# Interface edits in a minibinder against an FkbM methyltransferase domain

The surface covered by the binder comprised an exposed helix, the edge of a neighbouring strand, the N-terminal segment and nearby loops. It belonged to a methyltransferase FkbM domain-containing protein from Bacteria candidate phyla. All structures, and every gain, loss or unchanged result described here, were computed rather than measured.

Target sequence: MESTKLGKFSVIYPNNKEYHAIKREIWNQDSYHFESKKNNPFIVDIGAHIGISVLYFKDIYPNSEILAFEPNPISFEILKENIQINGLRNITLVQKAIYKEMGTVVLYIDDTDEMWGSNSSLKEKSWNGLEKTKPIQVQSTTLQEYVKDKEYIDMLKIDTEGTELSILNSNKHILSKVQNISVEYHPSRRTRVKDLLNILNQFFITEIYREGKLLKNPEEKLLTIKGKKRI

Starting 80-residue minibinder: MRRRSLSDDEFSREFKDFRKEWEKFMKNSGTTITRDEDEGVYTFKPSPKGNTKPSKEDREDLLPRLLRFFDLFFRYLRRR

The binder's second strand paired with the target backbone between Asn90 and Gln95. Its first helix met target Glu81, Gln84 and Ile85, and its second extended across target Met1, Ile12, Ile74, Ile78 and Trp116. Each mutant was made from, and compared with, the best design so far.

## Phe18His and Lys53Asp

The Phe18His/Lys53Asp mutant was predicted to bind more tightly than the starting design. Neither original residue had a steady target contact, whereas His18 hydrogen-bonded to target Glu81 and Asp53 formed a salt bridge with target Arg89. Giving these charged groups partners probably helped, although the two contributions were not separated. Both edits were kept.

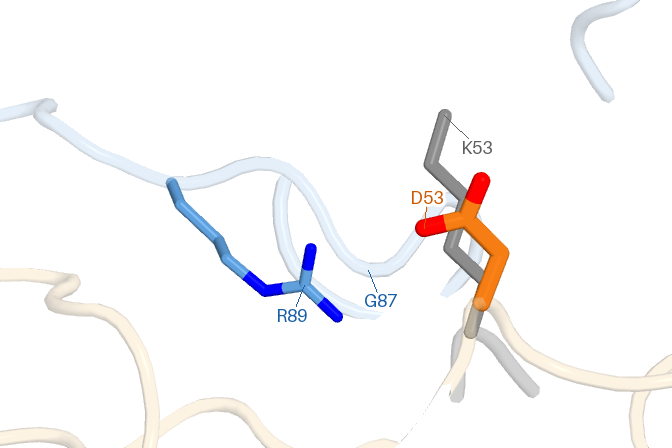
Lys53Asp beside target Gly87 and Arg89, with the old side chain gray, the new one orange and target residues blue. The close-ups each come from a single predicted structure, whose polar contacts are dashed; the discussion ignores those that don't recur across predictions.

## Trp22Ser and Leu63Ile

Put simply, Trp22Ser with Leu63Ile tightened predicted binding. Trp22 had rested against target Glu81, Gln84 and Ile85, hydrogen-bonding to Glu81; the much smaller serine bonded to Gln84 instead. Binder residue 63 moved from target Ser3 to Ile85, plausibly a better partner for an aliphatic side chain. Both edits were carried forward.

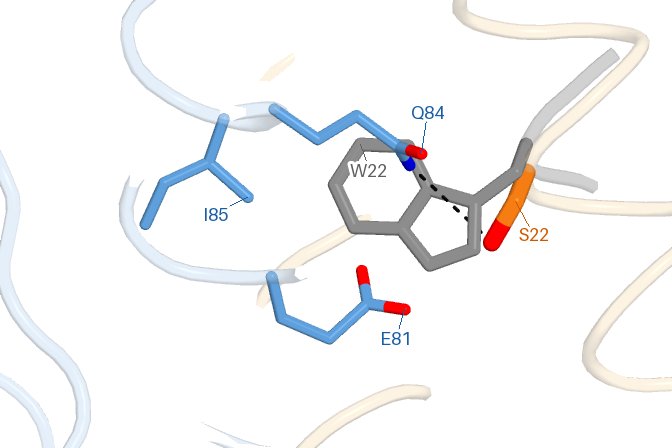
Trp22Ser with target Glu81, Gln84 and Ile85.

## Val41Ile and Leu67Lys

Computed binding strength for Val41Ile/Leu67Lys seemed level with the best design so far. Ile41 retained target Val94 and also reached Tyr146. Lys67 gained a hydrogen bond to target Ser3 but gave up the leucine's contact with Ile12. Small gains and losses may have cancelled, and neither edit was kept.

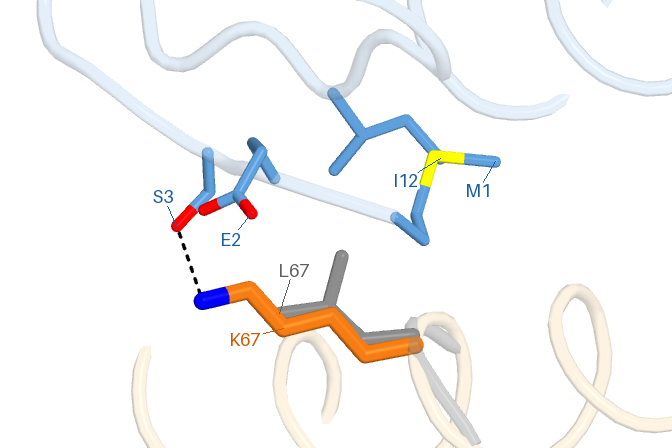
Leu67Lys with target Met1, Glu2, Ser3 and Ile12.

## Phe25Leu, Phe70Tyr and Asp71Gly

Under Phe25Leu, Phe70Tyr and Asp71Gly, the modelled interface became weaker. Leu25 touched target Ile85 but no longer Gln84. Tyr70 hydrogen-bonded to target Glu81 while losing Glu77 and Ile78, and Gly71 lacked the aspartate's hydrogen bond to the target Met1 backbone. Any of these losses could have contributed, and the mutant was set aside.

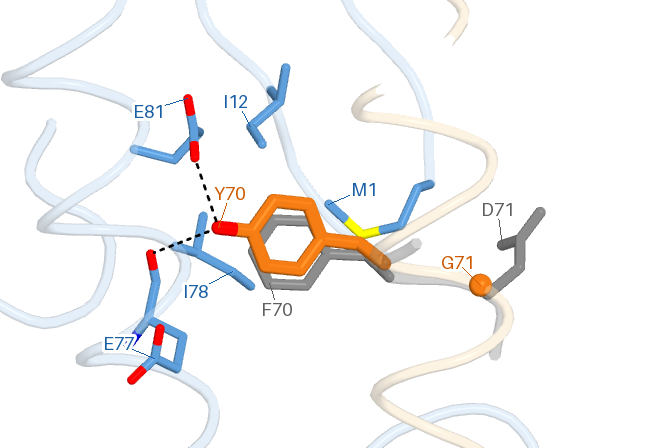
Phe70Tyr and Asp71Gly with target Met1, Ile12, Glu77, Ile78 and Glu81.

## Leu67Met, Phe70Val and Phe74Ala

Applied to the best design so far, Leu67Met, Phe70Val and Phe74Ala favored predicted binding. Met67 retained the leucine's partners except target Ser3. Of the broad patch under the two phenylalanines, Val70 kept only target Met1 and Ile78, and Ala74 only target Ile74. Meanwhile, binder Phe69 reached target Glu77 and binder Leu77 reached target Pro73. Removing bulk may have let the second helix settle better along the target. All three edits were kept.

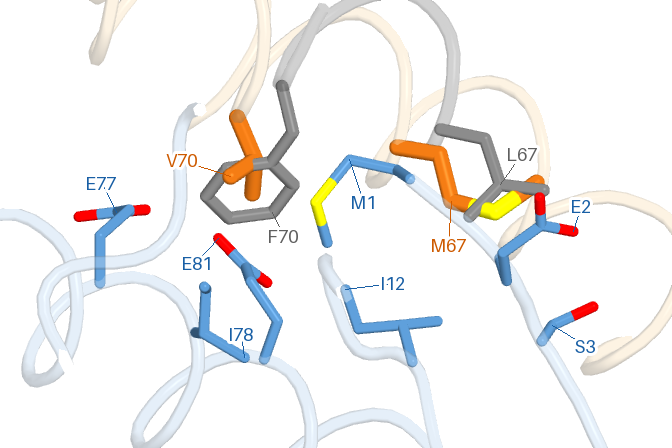
Phe70Val and Leu67Met with target Met1, Glu2, Ser3, Ile12, Glu77, Ile78 and Glu81.

## Val70Thr and Arg78Ala

Taken as a pair, Val70Thr and Arg78Ala gave a mutant expected to bind about as tightly as the best design so far. Threonine, shaped like valine, preserved its packing and hydrogen-bonded to target Glu81, but binder His18 lost its own bond to that residue. Binder position 78 exchanged a hydrogen bond to target Thr112 for one from its backbone to target Lys134. Neither edit was retained.

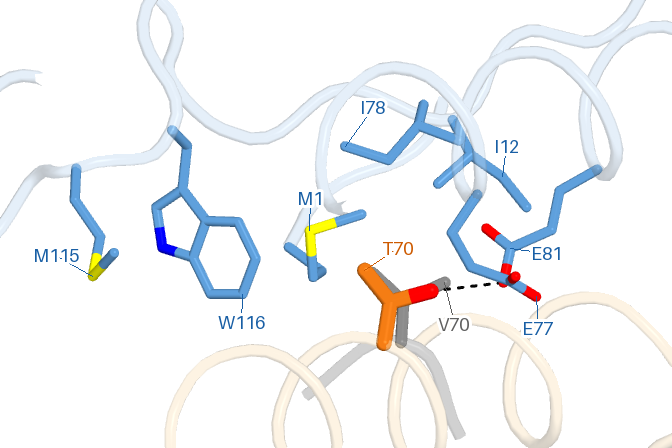
Val70Thr among target residues including Met1, Ile78 and Glu81.

## Ser29Gln, Leu66Lys and Asp71Ile

In short, Ser29Gln, Leu66Lys and Asp71Ile left predicted binding much as before. Gln29 kept the backbone hydrogen bond to target Arg89. Lys66 added a salt bridge with target Glu81 and a hydrogen bond to Gln84, while Ile71 reached target Trp116 as well as Met1. Binder Phe25, however, lost target Gln84 and Ile85, perhaps offsetting the gains. The edits were dropped.

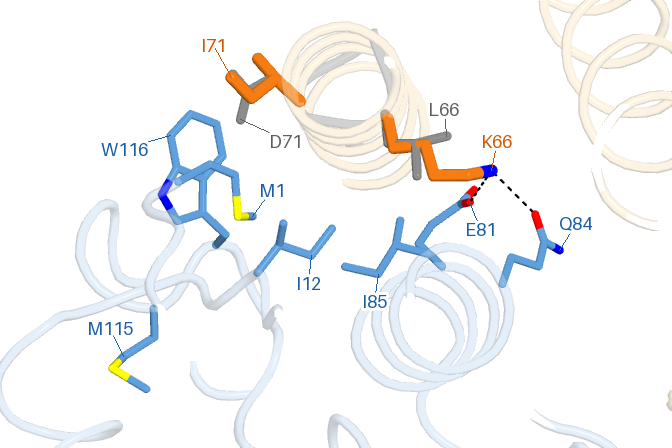
Leu66Lys and Asp71Ile among target residues including Met1, Glu81, Gln84 and Trp116.

## Phe25Leu, Met26Leu and Val70Ile

Modelled binding strength for Phe25Leu/Met26Leu/Val70Ile appeared lower than for the best design so far. Leu25 lost target Ile85 and Leu26 lost target Gln84, although Ile70 added target Glu81. Binder Gly30 and Thr31 also shed contacts with target Arg89. Phe25Leu had now appeared in two unfavorable mutants, suggesting that the ring mattered, but it was not tested alone. No edit was kept.

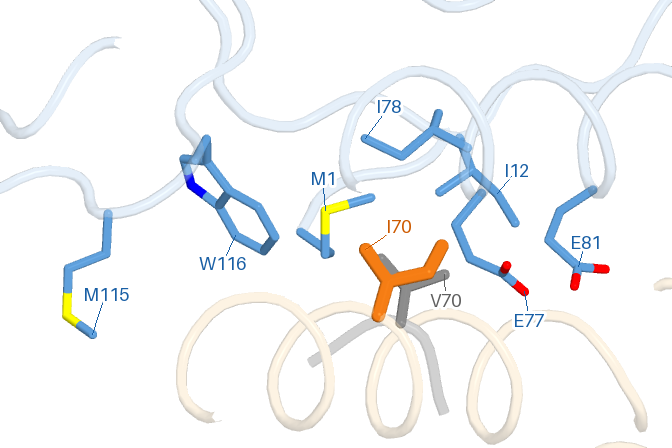
Val70Ile among target residues including Met1, Ile78 and Glu81.

## Met26Leu, Thr31Val and Asp71Met

Under Met26Leu, Thr31Val and Asp71Met, the computed interface grew stronger. This time, next to binder Phe25, Leu26 stayed against target Gln84. Val31 traded the threonine's hydrogen bonds to target Gly87 and Arg89 for packing against Gly87, and binder Asp53 lost its salt bridge. Met71 kept target Met1 and, along with binder Arg75, reached target Trp116, while binder Arg78 gained target Ile74 and a salt bridge with Asp113. Better coverage around the tryptophan may have outweighed the polar losses. All three edits were carried forward.

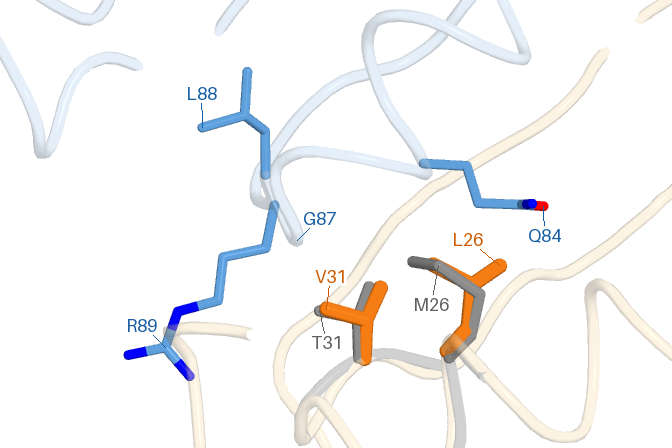
Thr31Val and Met26Leu with target Gln84, Gly87, Leu88 and Arg89.

## Asp38Lys, Phe44Tyr and Leu66Ser

Added to the best design so far, Asp38Lys, Phe44Tyr and Leu66Ser were roughly neutral for predicted binding. Lys38 kept the backbone hydrogen bond to target Gln139. Tyr44 preserved the strand pairing and ring contacts with target Ile83 and Leu93. Tyr44 and Ser66 added hydrogen bonds to target Gln84 and Glu81, respectively, but binder Ser22 lost its bond to Gln84. The edits were not adopted.

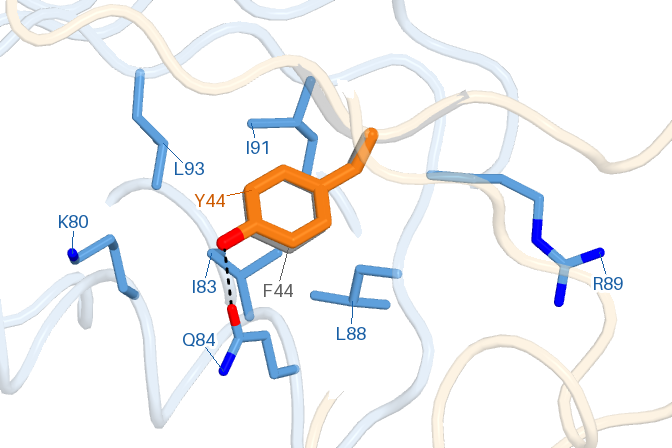
Phe44Tyr among target residues including Ile83, Gln84 and Leu93.

## Phe69Glu and Phe73Met

The Phe69Glu/Phe73Met mutant was predicted to bind far less tightly than the best design so far. Where Phe69 had lain against target Glu77, Glu69 placed a negative charge near both Glu77 and Glu81. Met73 touched target Ile74 in place of Pro73 and Glu77, and binder His18 lost its hydrogen bond. Repulsion and lost aromatic packing were both plausible causes. The mutant was discarded.

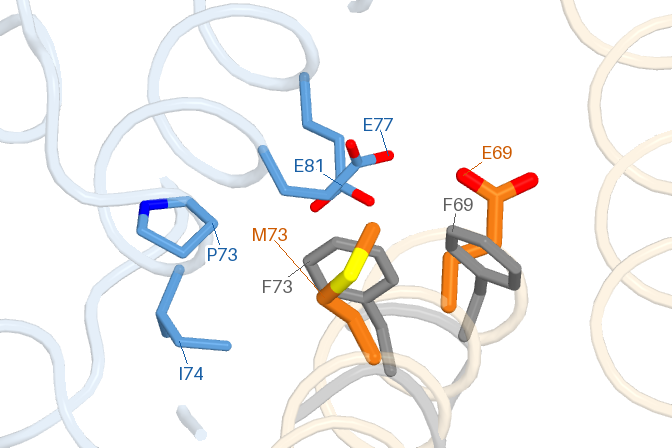
Phe73Met and Phe69Glu with target Pro73, Ile74, Glu77 and Glu81.

## Glu39Gln, Arg75Ile and Arg78Asp

Put simply, Glu39Gln, Arg75Ile and Arg78Asp left the modelled binder holding on about as before. Gln39 replaced a salt bridge to target Lys96 with a hydrogen bond, and Ile75 lost target Trp116. Asp78 gave up salt bridges to target Asp111 and Asp113 and sat near the like-charged Asp111, but a new bridge to target Lys134 may have compensated. None was kept.

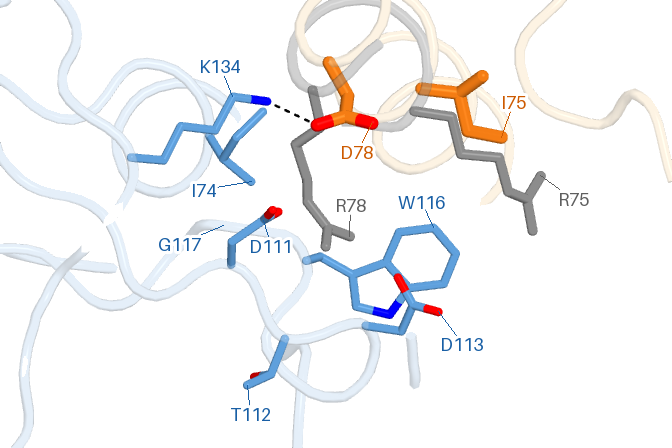
Arg78Asp and Arg75Ile among target residues including Asp111, Asp113, Trp116 and Lys134.

## Phe44Arg, Pro54Tyr and Leu62Val

Predicted binding strength for Phe44Arg/Pro54Tyr/Leu62Val was far lower than for the best design so far. The binder shifted, leaving no edited residue in steady contact. Binder position 44 lost both its packing and its strand pairing, and position 54 left target Asn86 and Gly87; Leu62 had been marginal anyway. Arginine probably suited the nonpolar patch at target Ile83 and Leu93 poorly, though its effect was not isolated. The edits were rejected.

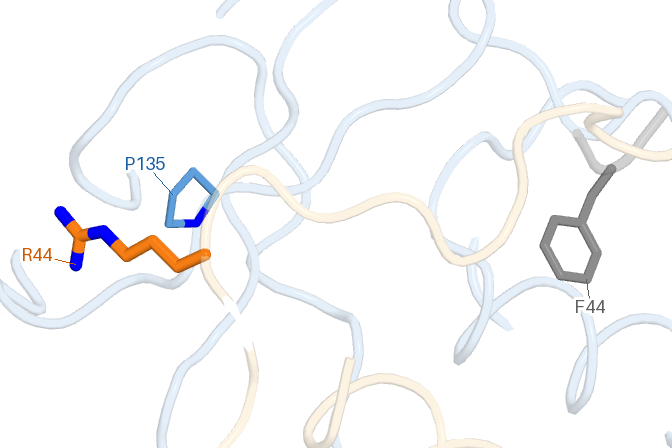
Phe44Arg with target Pro135, the old binder superimposed on the new pose.

## Pro46Ser and Val70Leu

Under Pro46Ser and Val70Leu, the modelled interface became neither clearly stronger nor weaker. Ser46 only grazed target Arg89, where proline had rested on Arg89 and Asn90. Leu70 added target Ile12, Glu77 and Glu81 to the valine's partners, possibly balancing that loss. Neither edit was retained.

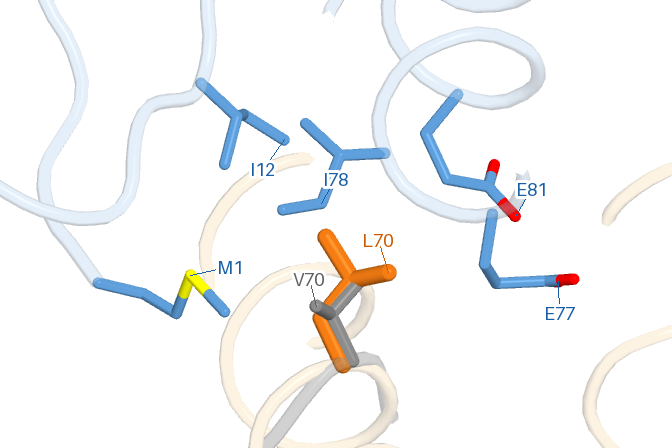
Val70Leu with target Met1, Ile12, Glu77, Ile78 and Glu81.

## Asp38Tyr, Thr43Met and Arg78Met

Applied to the best design so far, Asp38Tyr, Thr43Met and Arg78Met strongly disfavored predicted binding. Previously, the Asp38 backbone had bonded to target Gln139, Thr43 had brushed target Ile91 and Thr92, and Arg78 had bridged to target Asp111 and Asp113. The mutant could not be placed reliably on the target, so contacts did not explain the drop. It was set aside.

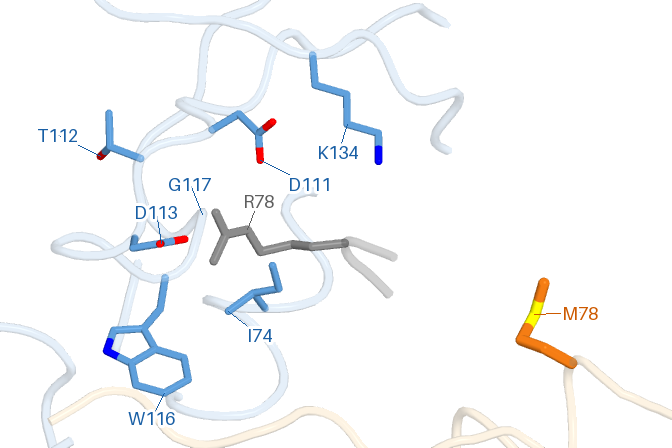
Arg78Met, superimposed on the earlier design's pose, among target residues including Ile74, Asp111, Asp113 and Lys134.

## The final design and the target's preferences

The best design overall emerged from the Met26Leu/Thr31Val/Asp71Met step and was predicted to bind far better than the start. It also carried Phe18His, Trp22Ser, Lys53Asp, Leu63Ile, Leu67Met, Phe70Val and Phe74Ala.

Final sequence: MRRRSLSDDEFSREFKDHRKESEKFLKNSGVTITRDEDEGVYTFKPSPKGNTDPSKEDREDLIPRLMRFVMLFARYLRRR

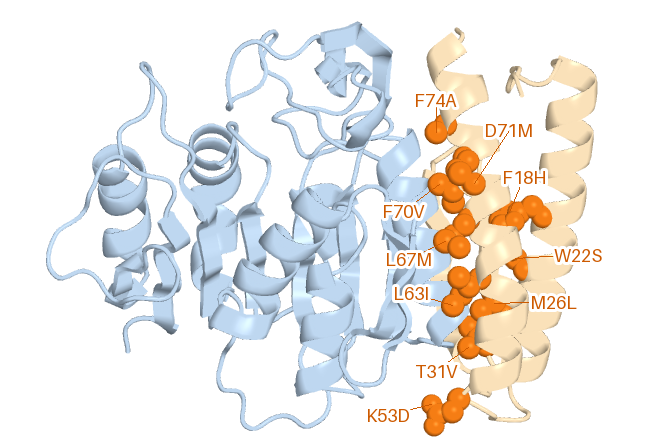
The final complex, with the target pale blue, the binder pale orange and side chains that differ from the start as orange spheres.

Because edits came in groups, preferences at single positions remained inferences. The predictions favored a binder strand paired with the target through positions 40, 42 and 44, with an aromatic ring at 44 over target Ile83 and Leu93. On the first helix, they favored hydrogen-bonding residues at 18 and 22 for target Glu81 and Gln84, and phenylalanine at 25. On the second, they favored rings at 69 and 73, a small residue at 74, a modest one such as valine at 70, and methionines at 67 and 71 around target Met1.

Binder positions 66 and 78 accepted varied chemistry in some combinations, and extra hydrogen bonds often brought no predicted gain. The changes to avoid were those accompanying predicted losses: an acidic residue facing target Glu77 and Glu81, a charge at binder position 44, removal of the rings at 25, 69 and 73, and the combination of Asp38Tyr, Thr43Met and Arg78Met.